The starting design was an antibody Fv modelled against a pyruvate kinase sequence from Clostridiaceae, possibly a single domain of the protein. Nothing here was measured: every structure and every effect on binding is a prediction.

Target sequence: MSSIYIVDRIEGKYAVCETEKKEMVDIELTNIFGIVKEGKVILKREDGYYVDEEATIKRKDEIKKLMEGMWEE

Starting design: VH: EVQLEESGGGLVTPGGSLRLSCAASGYTSRYSVMSWVRQTPEKRLEWVAFIYKNGRYTSYPDTVKGRFTISRDDAKNTLYLQMSSLQSEDTAMYYCTRIIKPNEDYWGRGTTLTVSS VL: QAVVTQESALTTSPGETVTLTCRSSTGAVGNDLPANWVQEKPDHLFTGLIGAHGIRIAGVPVRFSGSLIGGKAALTITGAQTEDEAIYFCALWYDDFQVFGGGTKLTVL

Folding the sequences together gives this model.
């Protein structure tokens, strides 16, 4: 199953999310457990959608390290 | 509907320790956002701890980091705040809160902590 | 270091529309700083009103709405009632921390 979504933006009552296949889908905010904002990682489980704060932080850290490497001489 | 009840507050001398509890009734998800928030004597609200994702992630402001520990026992549907090295500035009414879904945000009635000689 | 600022007090009358605001010292409040709104009544009774992104908490009267106006989070009470006299707090969700505003005391005469 497609299990991982990245929040691209919030539009009205929806989180517009990018899937693993780089497709955009709308997920109703009331179906997501946790605090939703741009850049959050969402995990699909049997009983709903969940913000994965640990994965969000890990993803942000990985992006930060990549950006820092680009700035080194 | 979820109801939250804090307990364990009281009078403590500076440097002391105390553990707060928050019992919940009703359905909750182990992925709910649970927190402790305090209201100071000056009526300011301050966040003091978050716990997410069945206890895998916790977060604290610098003012309490290293002194306070949030934890949860999902079998008992209970949230805890272990406090140590208490100072007068920690005097407040302490509330537990839970956000289960974006349209469900629950607050308890609070428990009072007074840190005084 | 982030400071969240609210009006200290506002006065309205029954039937009027009143808007409370919530500003961040770090910049404009948008969907990247979700805001929650909470009502405090005597004695220390806190009730969630508006969740992140303007989502009304279940059971909250429809006269309460949350929005973004002019780079601030806003709580609007359309047709204020005498029981709406209370203190209203906003809280902004930064990455891994939350900051509350100082609260707005709303008086309904």
């Amino acid at each position: 199953m497609s299990s991982i979504y990245i929040v691209d933006r919030i539009e009205g009552k929806y989180a517009v999310c990018e899937t693993e296949k780089k497709e955009m889908v709308d997920i109703e905010l009331t179906n997501i457990f946790g605090i939703v904002k741009e850049g959050k990682v969402i995990l699909k489980r049997e009983d709903g959608y969940y913000v994965d704060e640990e994965a969000t932080i890990k993803r942000k850290d990985e992006i930060k390290k990549l950006m820092e490497g680009m700035w080194e001489e | 509907e979820v109801q939250l009840e804090e307990s364990g507050g009281g009078l403590v001398t500076p440097g002391g320790s105390l553990r707060l509890s928050c019992a919940a009734s009703g359905y909750t998800s182990r992925y709910s956002v649970m927190s402790w928030v305090r209201q100071t004597p000056e009526k300011r609200l301050e966040w003091v701890a978050f716990i997410y994702k069945n206890g895998r992630y916790t977060s604290y402001p610098d003012t309490v980091k290293g002194r306070f520990t949030i934890s949860r026992d999902d079998a008992k549907n209970t949230l805890y705040l272990q406090m140590s090295s208490l100072q007068s500035e920690d005097t407040a009414m302490y509330y537990c809160t839970r956000i289960i879904k974006p349209n469900e945000d629950y607050w308890g009635r609070g428990t009072t902590l007074t840190v005084s000689s | 270091q982030a400071v969240v600022t609210q009006e200290s007090a506002l006065t309205t009358s029954p039937g009027e529309t009143v808007t409370l605001t919530c500003r961040s010292s770090t910049g404009a409040v948008g969907n990247d700083l979700p805001a929650n709104w909470v009502q405090e009544k005597p004695d220390h009774l806190f009730t969630g009103l508006i969740g992140a992104h303007g989502i009304r908490i279940a059971g909250v009267p429809v006269r309460f709405s949350g929005s973004l106006i002019g780079g601030k989070a806003a709580l609007t009470i359309t047709g204020a009632q005498t029981e709406d006299e209370a203190i209203y707090f906003c809280a902004l969700w930064y990455d891994d921390f939350q900051v509350f505003g100082g609260g707005t005391k709303l008086t309904v005469l």

Residues are numbered sequentially along each chain, without an antibody numbering scheme. Heavy-chain CDR3 lay along the target's Leu29, Thr30, Phe33 and Ile35, a largely hydrophobic stretch running from a helix into a loop. Heavy-chain CDR1 touched the target's Phe33, Arg45 and Tyr50, while CDR2 reached Asp52, Glu53, Glu54 and Ile57. The light chain covered the target's Ile10, Leu29 and Ile35 through Lys37, with light-chain Asp95 forming salt bridges to Lys37 and Lys60. Each new design was compared with the parent, meaning the best design up to that point.

The first mutation was heavy-chain Pro102Leu, and predicted affinity fell. This CDR3 proline had rested against the target's Leu29 and Thr30. Leucine is also hydrophobic but reaches farther, so it may have been too long for the space. The mutant could not be placed reliably on the target.

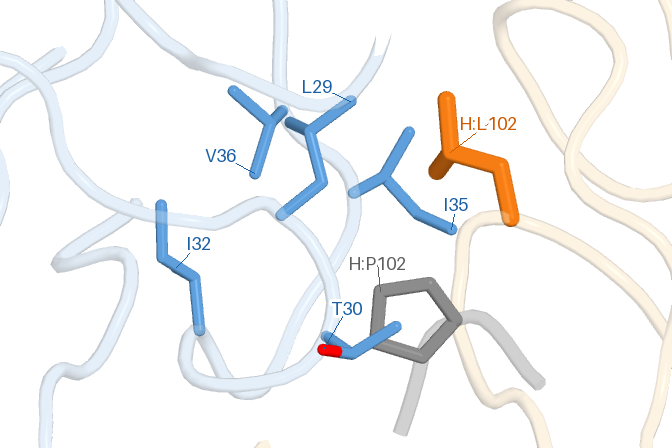
Heavy-chain Pro102Leu laid onto the parent's pose, with the old side chain gray, the new one orange and target residues, including Leu29 and Thr30, blue. In every panel, a dashed line is a polar contact in that particular model; the text counts only contacts that most of the models share.

Heavy-chain Arg56Tyr, in CDR2, left predicted affinity about the same. Arginine had formed a salt bridge with the target's Glu54, which neutral tyrosine cannot do. The new binding geometry was uncertain, but the result suggests that this charge pair was dispensable. The parent was kept.

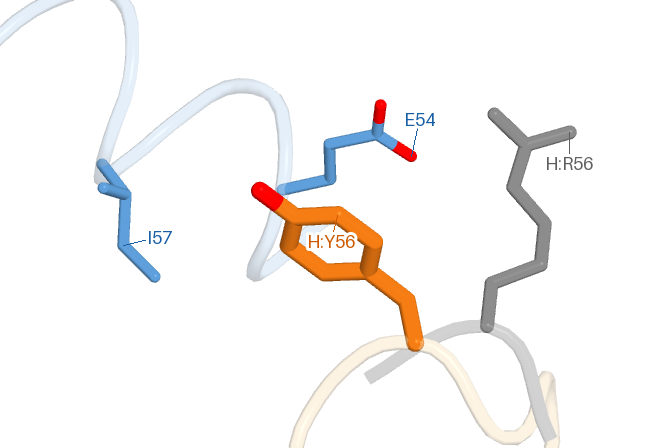
Heavy-chain Arg56Tyr beside the target's Glu54 and Ile57.

With heavy-chain Lys101Leu, predicted affinity dropped. The CDR3 lysine had lain against the target's Phe33. Lysine's long, flexible carbon chain can cover an aromatic ring while its charged tip stays in water, and branched leucine may have fitted less well. No dependable model of the complex emerged to test that idea.

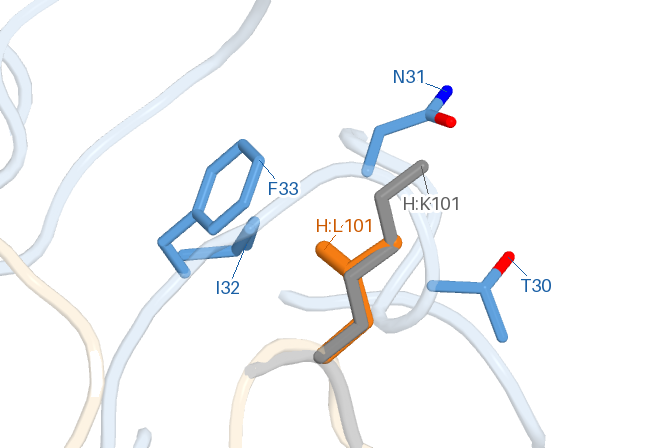
Heavy-chain Lys101Leu with the target's Thr30, Asn31, Ile32 and Phe33.

Heavy-chain Tyr57Phe + light-chain Tyr94Leu made little difference to predicted affinity. The heavy-chain tyrosine had contacted the target's Ile57, and the light-chain one had only grazed the target's Lys37. Both replacements lose a hydroxyl but keep hydrophobic bulk, which may have been enough. The new contacts were unresolved, and neither mutation was retained.

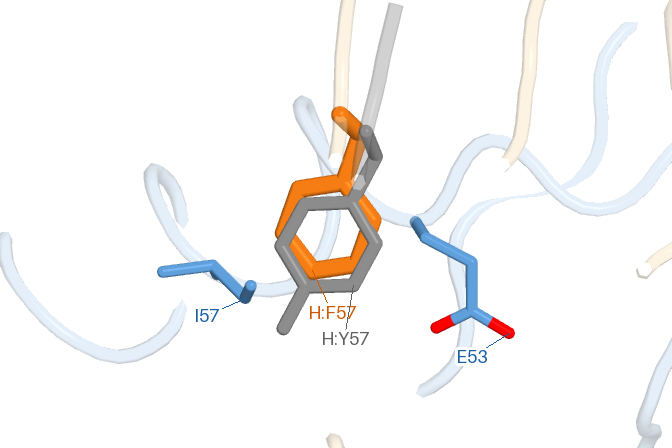
Heavy-chain Tyr57Phe near the target's Glu53 and Ile57.

Light-chain His53Tyr lowered predicted affinity. This CDR2 histidine had two jobs, nestling against the target's Ile10 and Leu29 and hydrogen bonding to the backbone of its Val36. Tyrosine is longer and carries its polar group farther out, so it probably could not do both, although its placement remained uncertain.

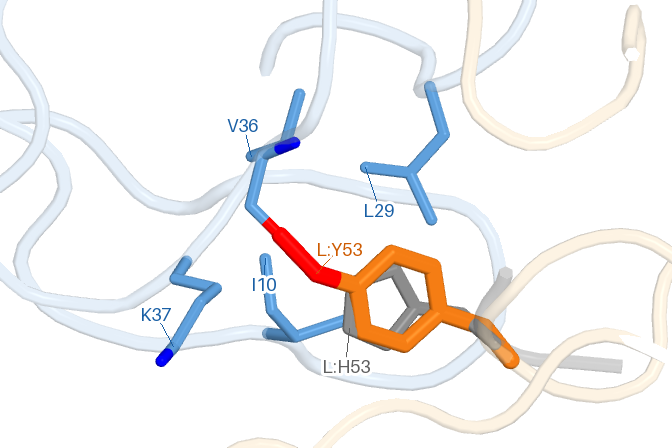
Light-chain His53Tyr among the target's Ile10, Leu29, Val36 and Lys37.

Predicted affinity held steady with heavy-chain Tyr52Phe + light-chain Ile55Leu. Phenylalanine kept the tyrosine's contact with the target's Glu53, while leucine kept the contact with the target's Leu29 and also reached Lys13. Elsewhere, heavy-chain Val33 met the target's Ile35, and heavy-chain Ile100 and Lys101 gained hydrogen bonds to the backbone of the target's Gly34 and Thr30, respectively. These additions brought no net benefit, and the parent stayed.

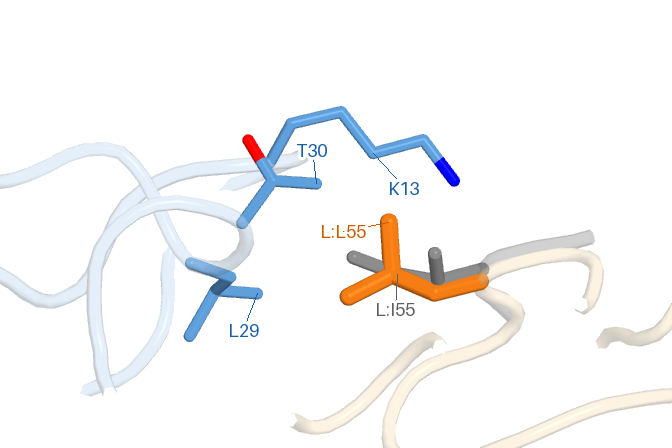
Light-chain Ile55Leu with the target's Lys13, Leu29 and Thr30.

Heavy-chain Pro102Phe brought a fall in predicted affinity. It put a large, rigid ring where proline had met the target's Leu29 and Thr30, and the complex could not be modelled with confidence. As with leucine, crowding is a plausible cause.

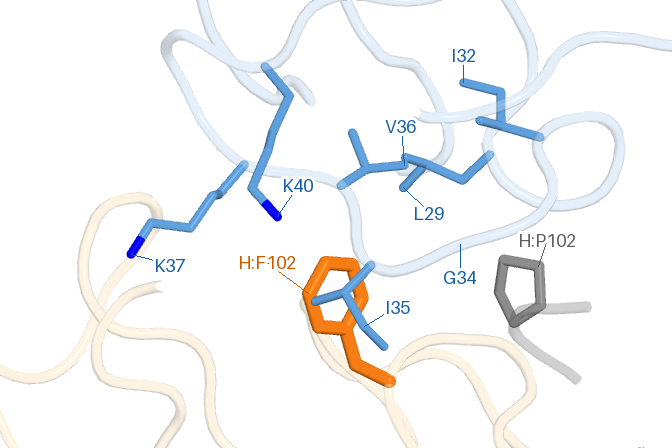
Heavy-chain Pro102Phe laid onto the parent's pose, near target residues including Leu29, Ile35 and Val36.

Heavy-chain Ser29Gly raised predicted affinity, and this design became the parent. The CDR1 serine had touched the target's Phe33, whereas glycine made no consistent contact with the target. Losing a contact does not explain a gain. Glycine's backbone freedom may have let the loop settle better, or removing a hydroxyl beside a hydrophobic ring may have helped.

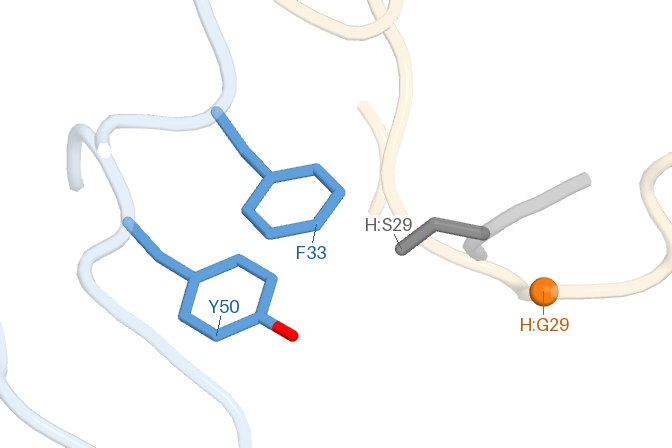
Heavy-chain Ser29Gly near the target's Phe33 and Tyr50.

On this new parent, heavy-chain Pro102Asp reduced predicted affinity. Proline had still been resting on the target's Leu29, and the mutant's position was unclear. Aspartate is fairly small, so charge seems a likelier problem than bulk: a carboxylate pressed against leucine gives up water and receives little in return.

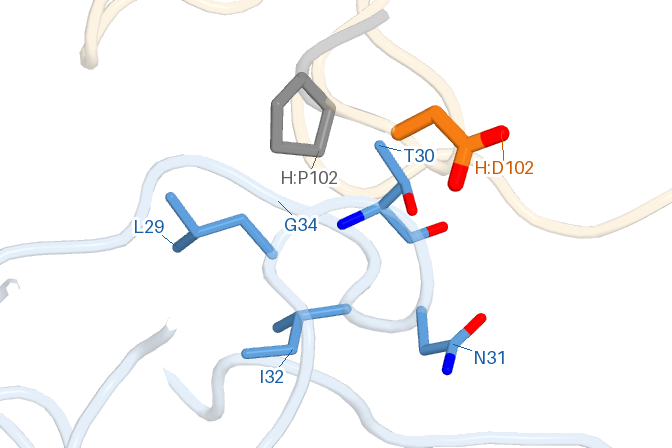
Heavy-chain Pro102Asp laid onto the parent's pose, beside target residues including Leu29, Thr30 and Ile32.

Predicted affinity also fell with light-chain Tyr94Asn. Both the old and new CDR3 side chains merely brushed the target's Lys37, but their neighbours changed. Light-chain Pro34 lost its contact with that lysine, and light-chain Asp32 came close to the target's Glu38, a like charge. Since leucine had been tolerated here in a double mutant, hydrophobic bulk at this position may help hold the surrounding loops in place.

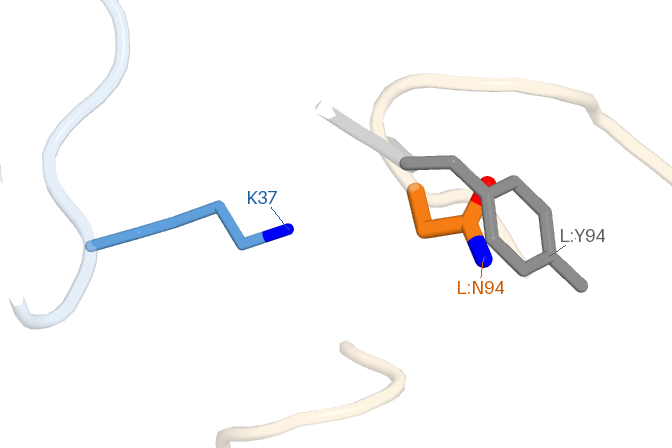
Light-chain Tyr94Asn next to the target's Lys37.

Light-chain His53Met sent predicted affinity down sharply. Methionine could in principle cover the target's Ile10 and Leu29, but its side chain cannot donate histidine's hydrogen bond to the Val36 backbone. No trustworthy geometry was obtained. Together with the tyrosine result, this suggests that the site needs a compact ring with a well-placed polar group.

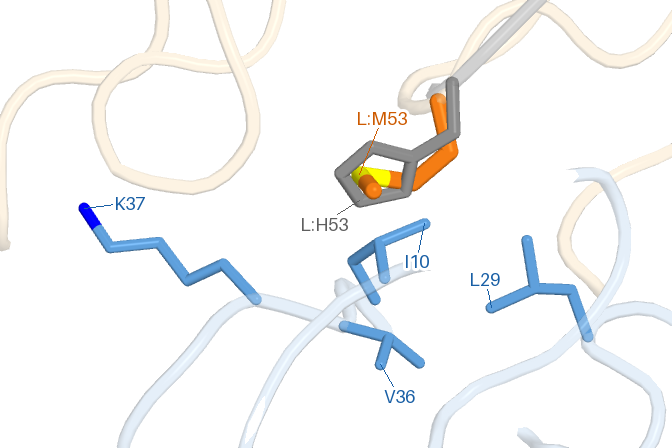
Light-chain His53Met laid onto the parent's pose, with the target's Ile10, Leu29, Val36 and Lys37.

For heavy-chain Pro102Val, predicted affinity was essentially unchanged. Valine kept the contact with the target's Leu29 and also touched Thr30, while light-chain His53 picked up the target's Lys37. Valine is nonpolar and close to proline in size, which may be why it was tolerated where leucine, phenylalanine and aspartate were not. The parent kept its proline.

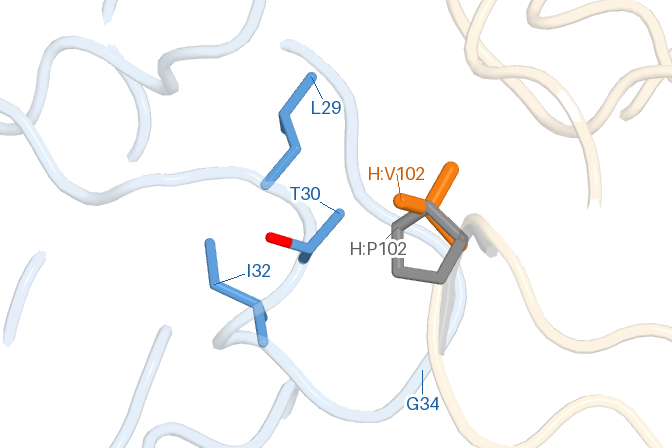
Heavy-chain Pro102Val against the target's Leu29, Thr30, Ile32 and Gly34.

Tried alone, heavy-chain Tyr52Phe produced no clear change in predicted affinity and was not adopted. Either ring lay against the target's Glu53. The hydroxyl therefore seemed to add little, in agreement with the earlier double mutant.

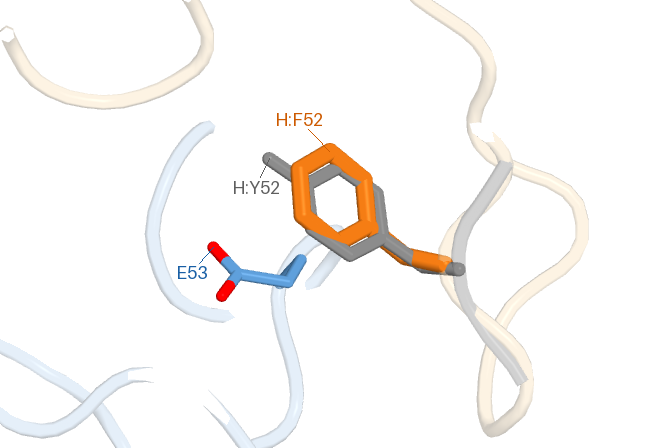
Heavy-chain Tyr52Phe beside the target's Glu53.

Heavy-chain Asn103Tyr + light-chain Trp93Phe caused a large fall in predicted affinity. The asparagine had touched the target's Thr30, and the tryptophan had covered its Ile35. One CDR3 thus gained bulk that might crowd the target, while the other lost aromatic surface over a hydrophobic residue. Without a reliable structure or either single mutant, the loss cannot be assigned to one of them.

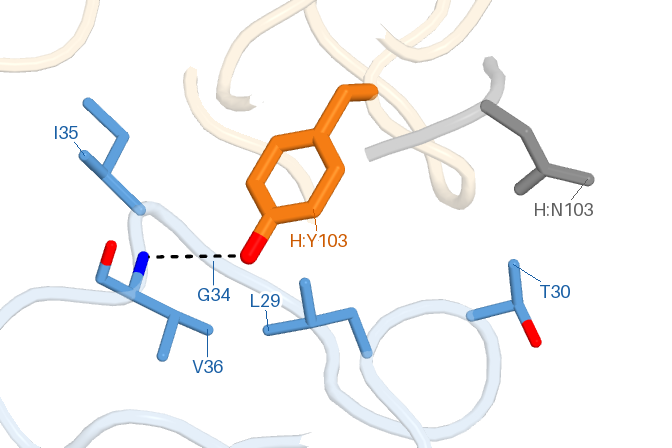
Heavy-chain Asn103Tyr near target residues including Leu29, Thr30 and Ile35.

Predicted affinity rose with heavy-chain Ile100Asp, which was carried forward. Isoleucine had contacted the target's Phe33. Aspartate kept that contact and added a backbone-to-backbone hydrogen bond with the target's Gly34. Because the bond does not use the carboxylate, aspartate may have acted by favoring a suitable CDR3 shape. The same bond had appeared earlier with isoleucine and no overall gain, so it may be only part of the explanation.

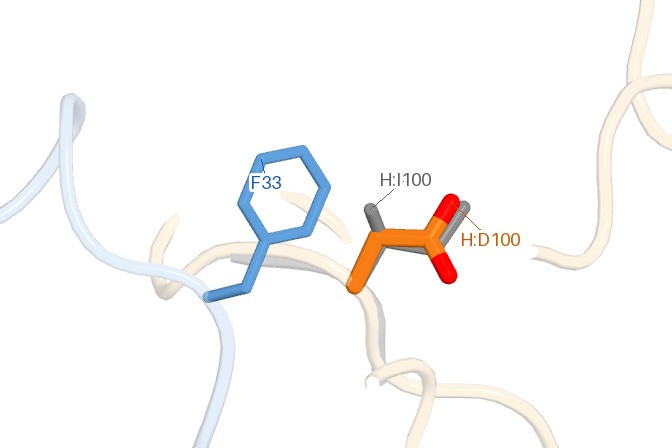
Heavy-chain Ile100Asp beside the target's Phe33.

Next came heavy-chain Lys53Gly + light-chain Ile57Val, and predicted affinity rose again, giving a new parent. Neither CDR2 position had a lasting target contact before or after, since the lysine's starting salt bridge to the target's Asp52 was already absent in the parent. Heavy-chain Pro102 regained the target's Thr30, while heavy-chain Lys101 lost a hydrogen bond to that residue's backbone. These shifts do not clearly account for the gain, and neither mutation can be credited alone.

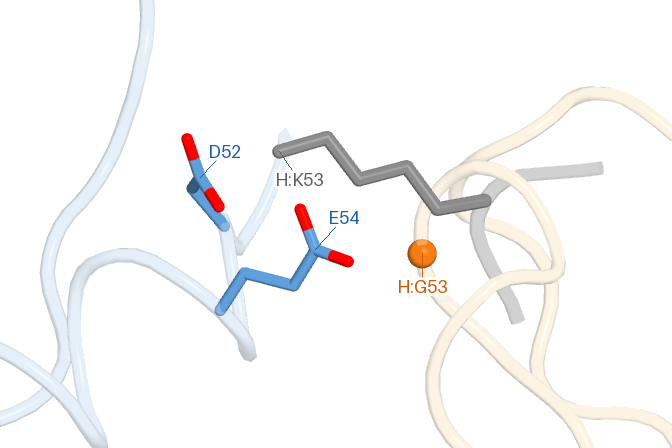
Heavy-chain Lys53Gly near the target's Asp52 and Glu54.

Heavy-chain Tyr31His + Asp100Ile lowered predicted affinity. The CDR1 tyrosine had spanned the target's Phe33, Arg45 and Tyr50, but the smaller histidine missed Arg45. Restoring isoleucine kept the contact with the target's Phe33 and lost the backbone bond to Gly34. Heavy-chain Lys101 also left the target's Thr30 and Asn31. A new contact between heavy-chain Val33 and the target's Ile35, and relief of a like-charge approach between heavy-chain Arg30 and the target's Arg45, evidently did not compensate. Undoing a favorable mutation probably contributed, leaving histidine's own effect unknown.

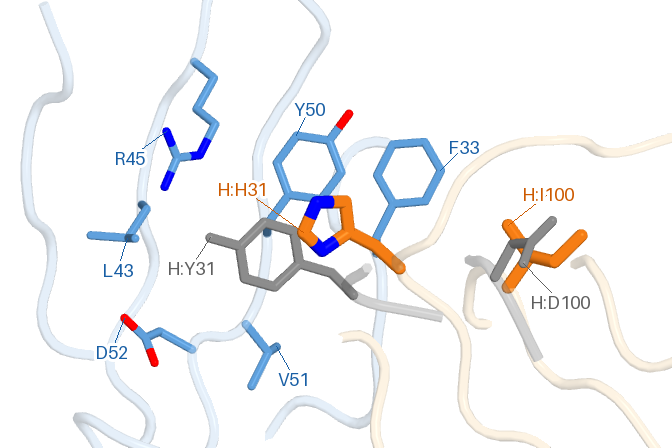
Heavy-chain Tyr31His + Asp100Ile with target residues including Phe33, Arg45 and Tyr50.

The best design overall therefore carried heavy-chain Ser29Gly + Lys53Gly + Ile100Asp and light-chain Ile57Val. Its predicted affinity was far above that of the start, and its interface was modelled with moderate confidence.

Final design: VH: EVQLEESGGGLVTPGGSLRLSCAASGYTGRYSVMSWVRQTPEKRLEWVAFIYGNGRYTSYPDTVKGRFTISRDDAKNTLYLQMSSLQSEDTAMYYCTRIDKPNEDYWGRGTTLTVSS VL: QAVVTQESALTTSPGETVTLTCRSSTGAVGNDLPANWVQEKPDHLFTGLIGAHGIRVAGVPVRFSGSLIGGKAALTITGAQTEDEAIYFCALWYDDFQVFGGGTKLTVL

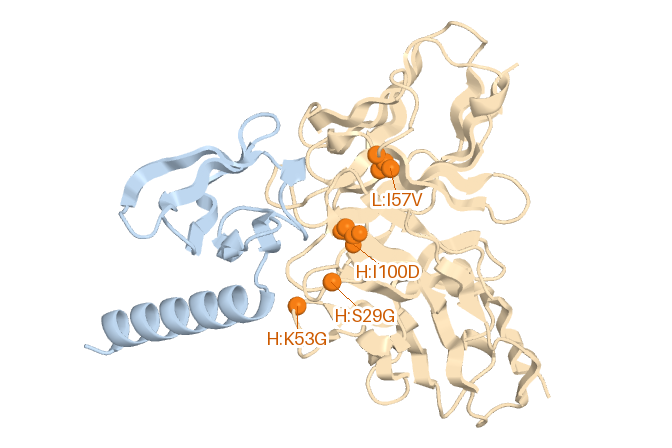
The whole final complex, with the target pale blue, the binder pale orange and the side chains that differ from the start as orange spheres.

For this target, the predictions favor a close fit along Leu29 through Lys37, with hydrogen bonds to the exposed loop backbone. Light-chain position 53 favors histidine, which covers the target's Ile10 and Leu29 while bonding to Val36. In heavy-chain CDR3, the preferred residues are aspartate at 100 and lysine at 101, both against the target's Phe33, and a compact nonpolar proline or valine at 102, against Leu29. Heavy-chain Tyr31 and Asn103 and light-chain Trp93 are worth keeping, though each was changed only in a pair. Light-chain Asp95 retained its salt bridges to the target's Lys37 and Lys60, but was never varied.

Around that core, the predictions favor glycine at heavy-chain 29, and glycine at heavy-chain 53 together with valine at light-chain 57. They allow some freedom at heavy-chain 52, 56 and 57, which face the target's Glu53, Glu54 and Ile57. They argue against bulk or negative charge at heavy-chain 102, leucine at heavy-chain 101, tyrosine or methionine at light-chain 53, and a small polar side chain at light-chain 94.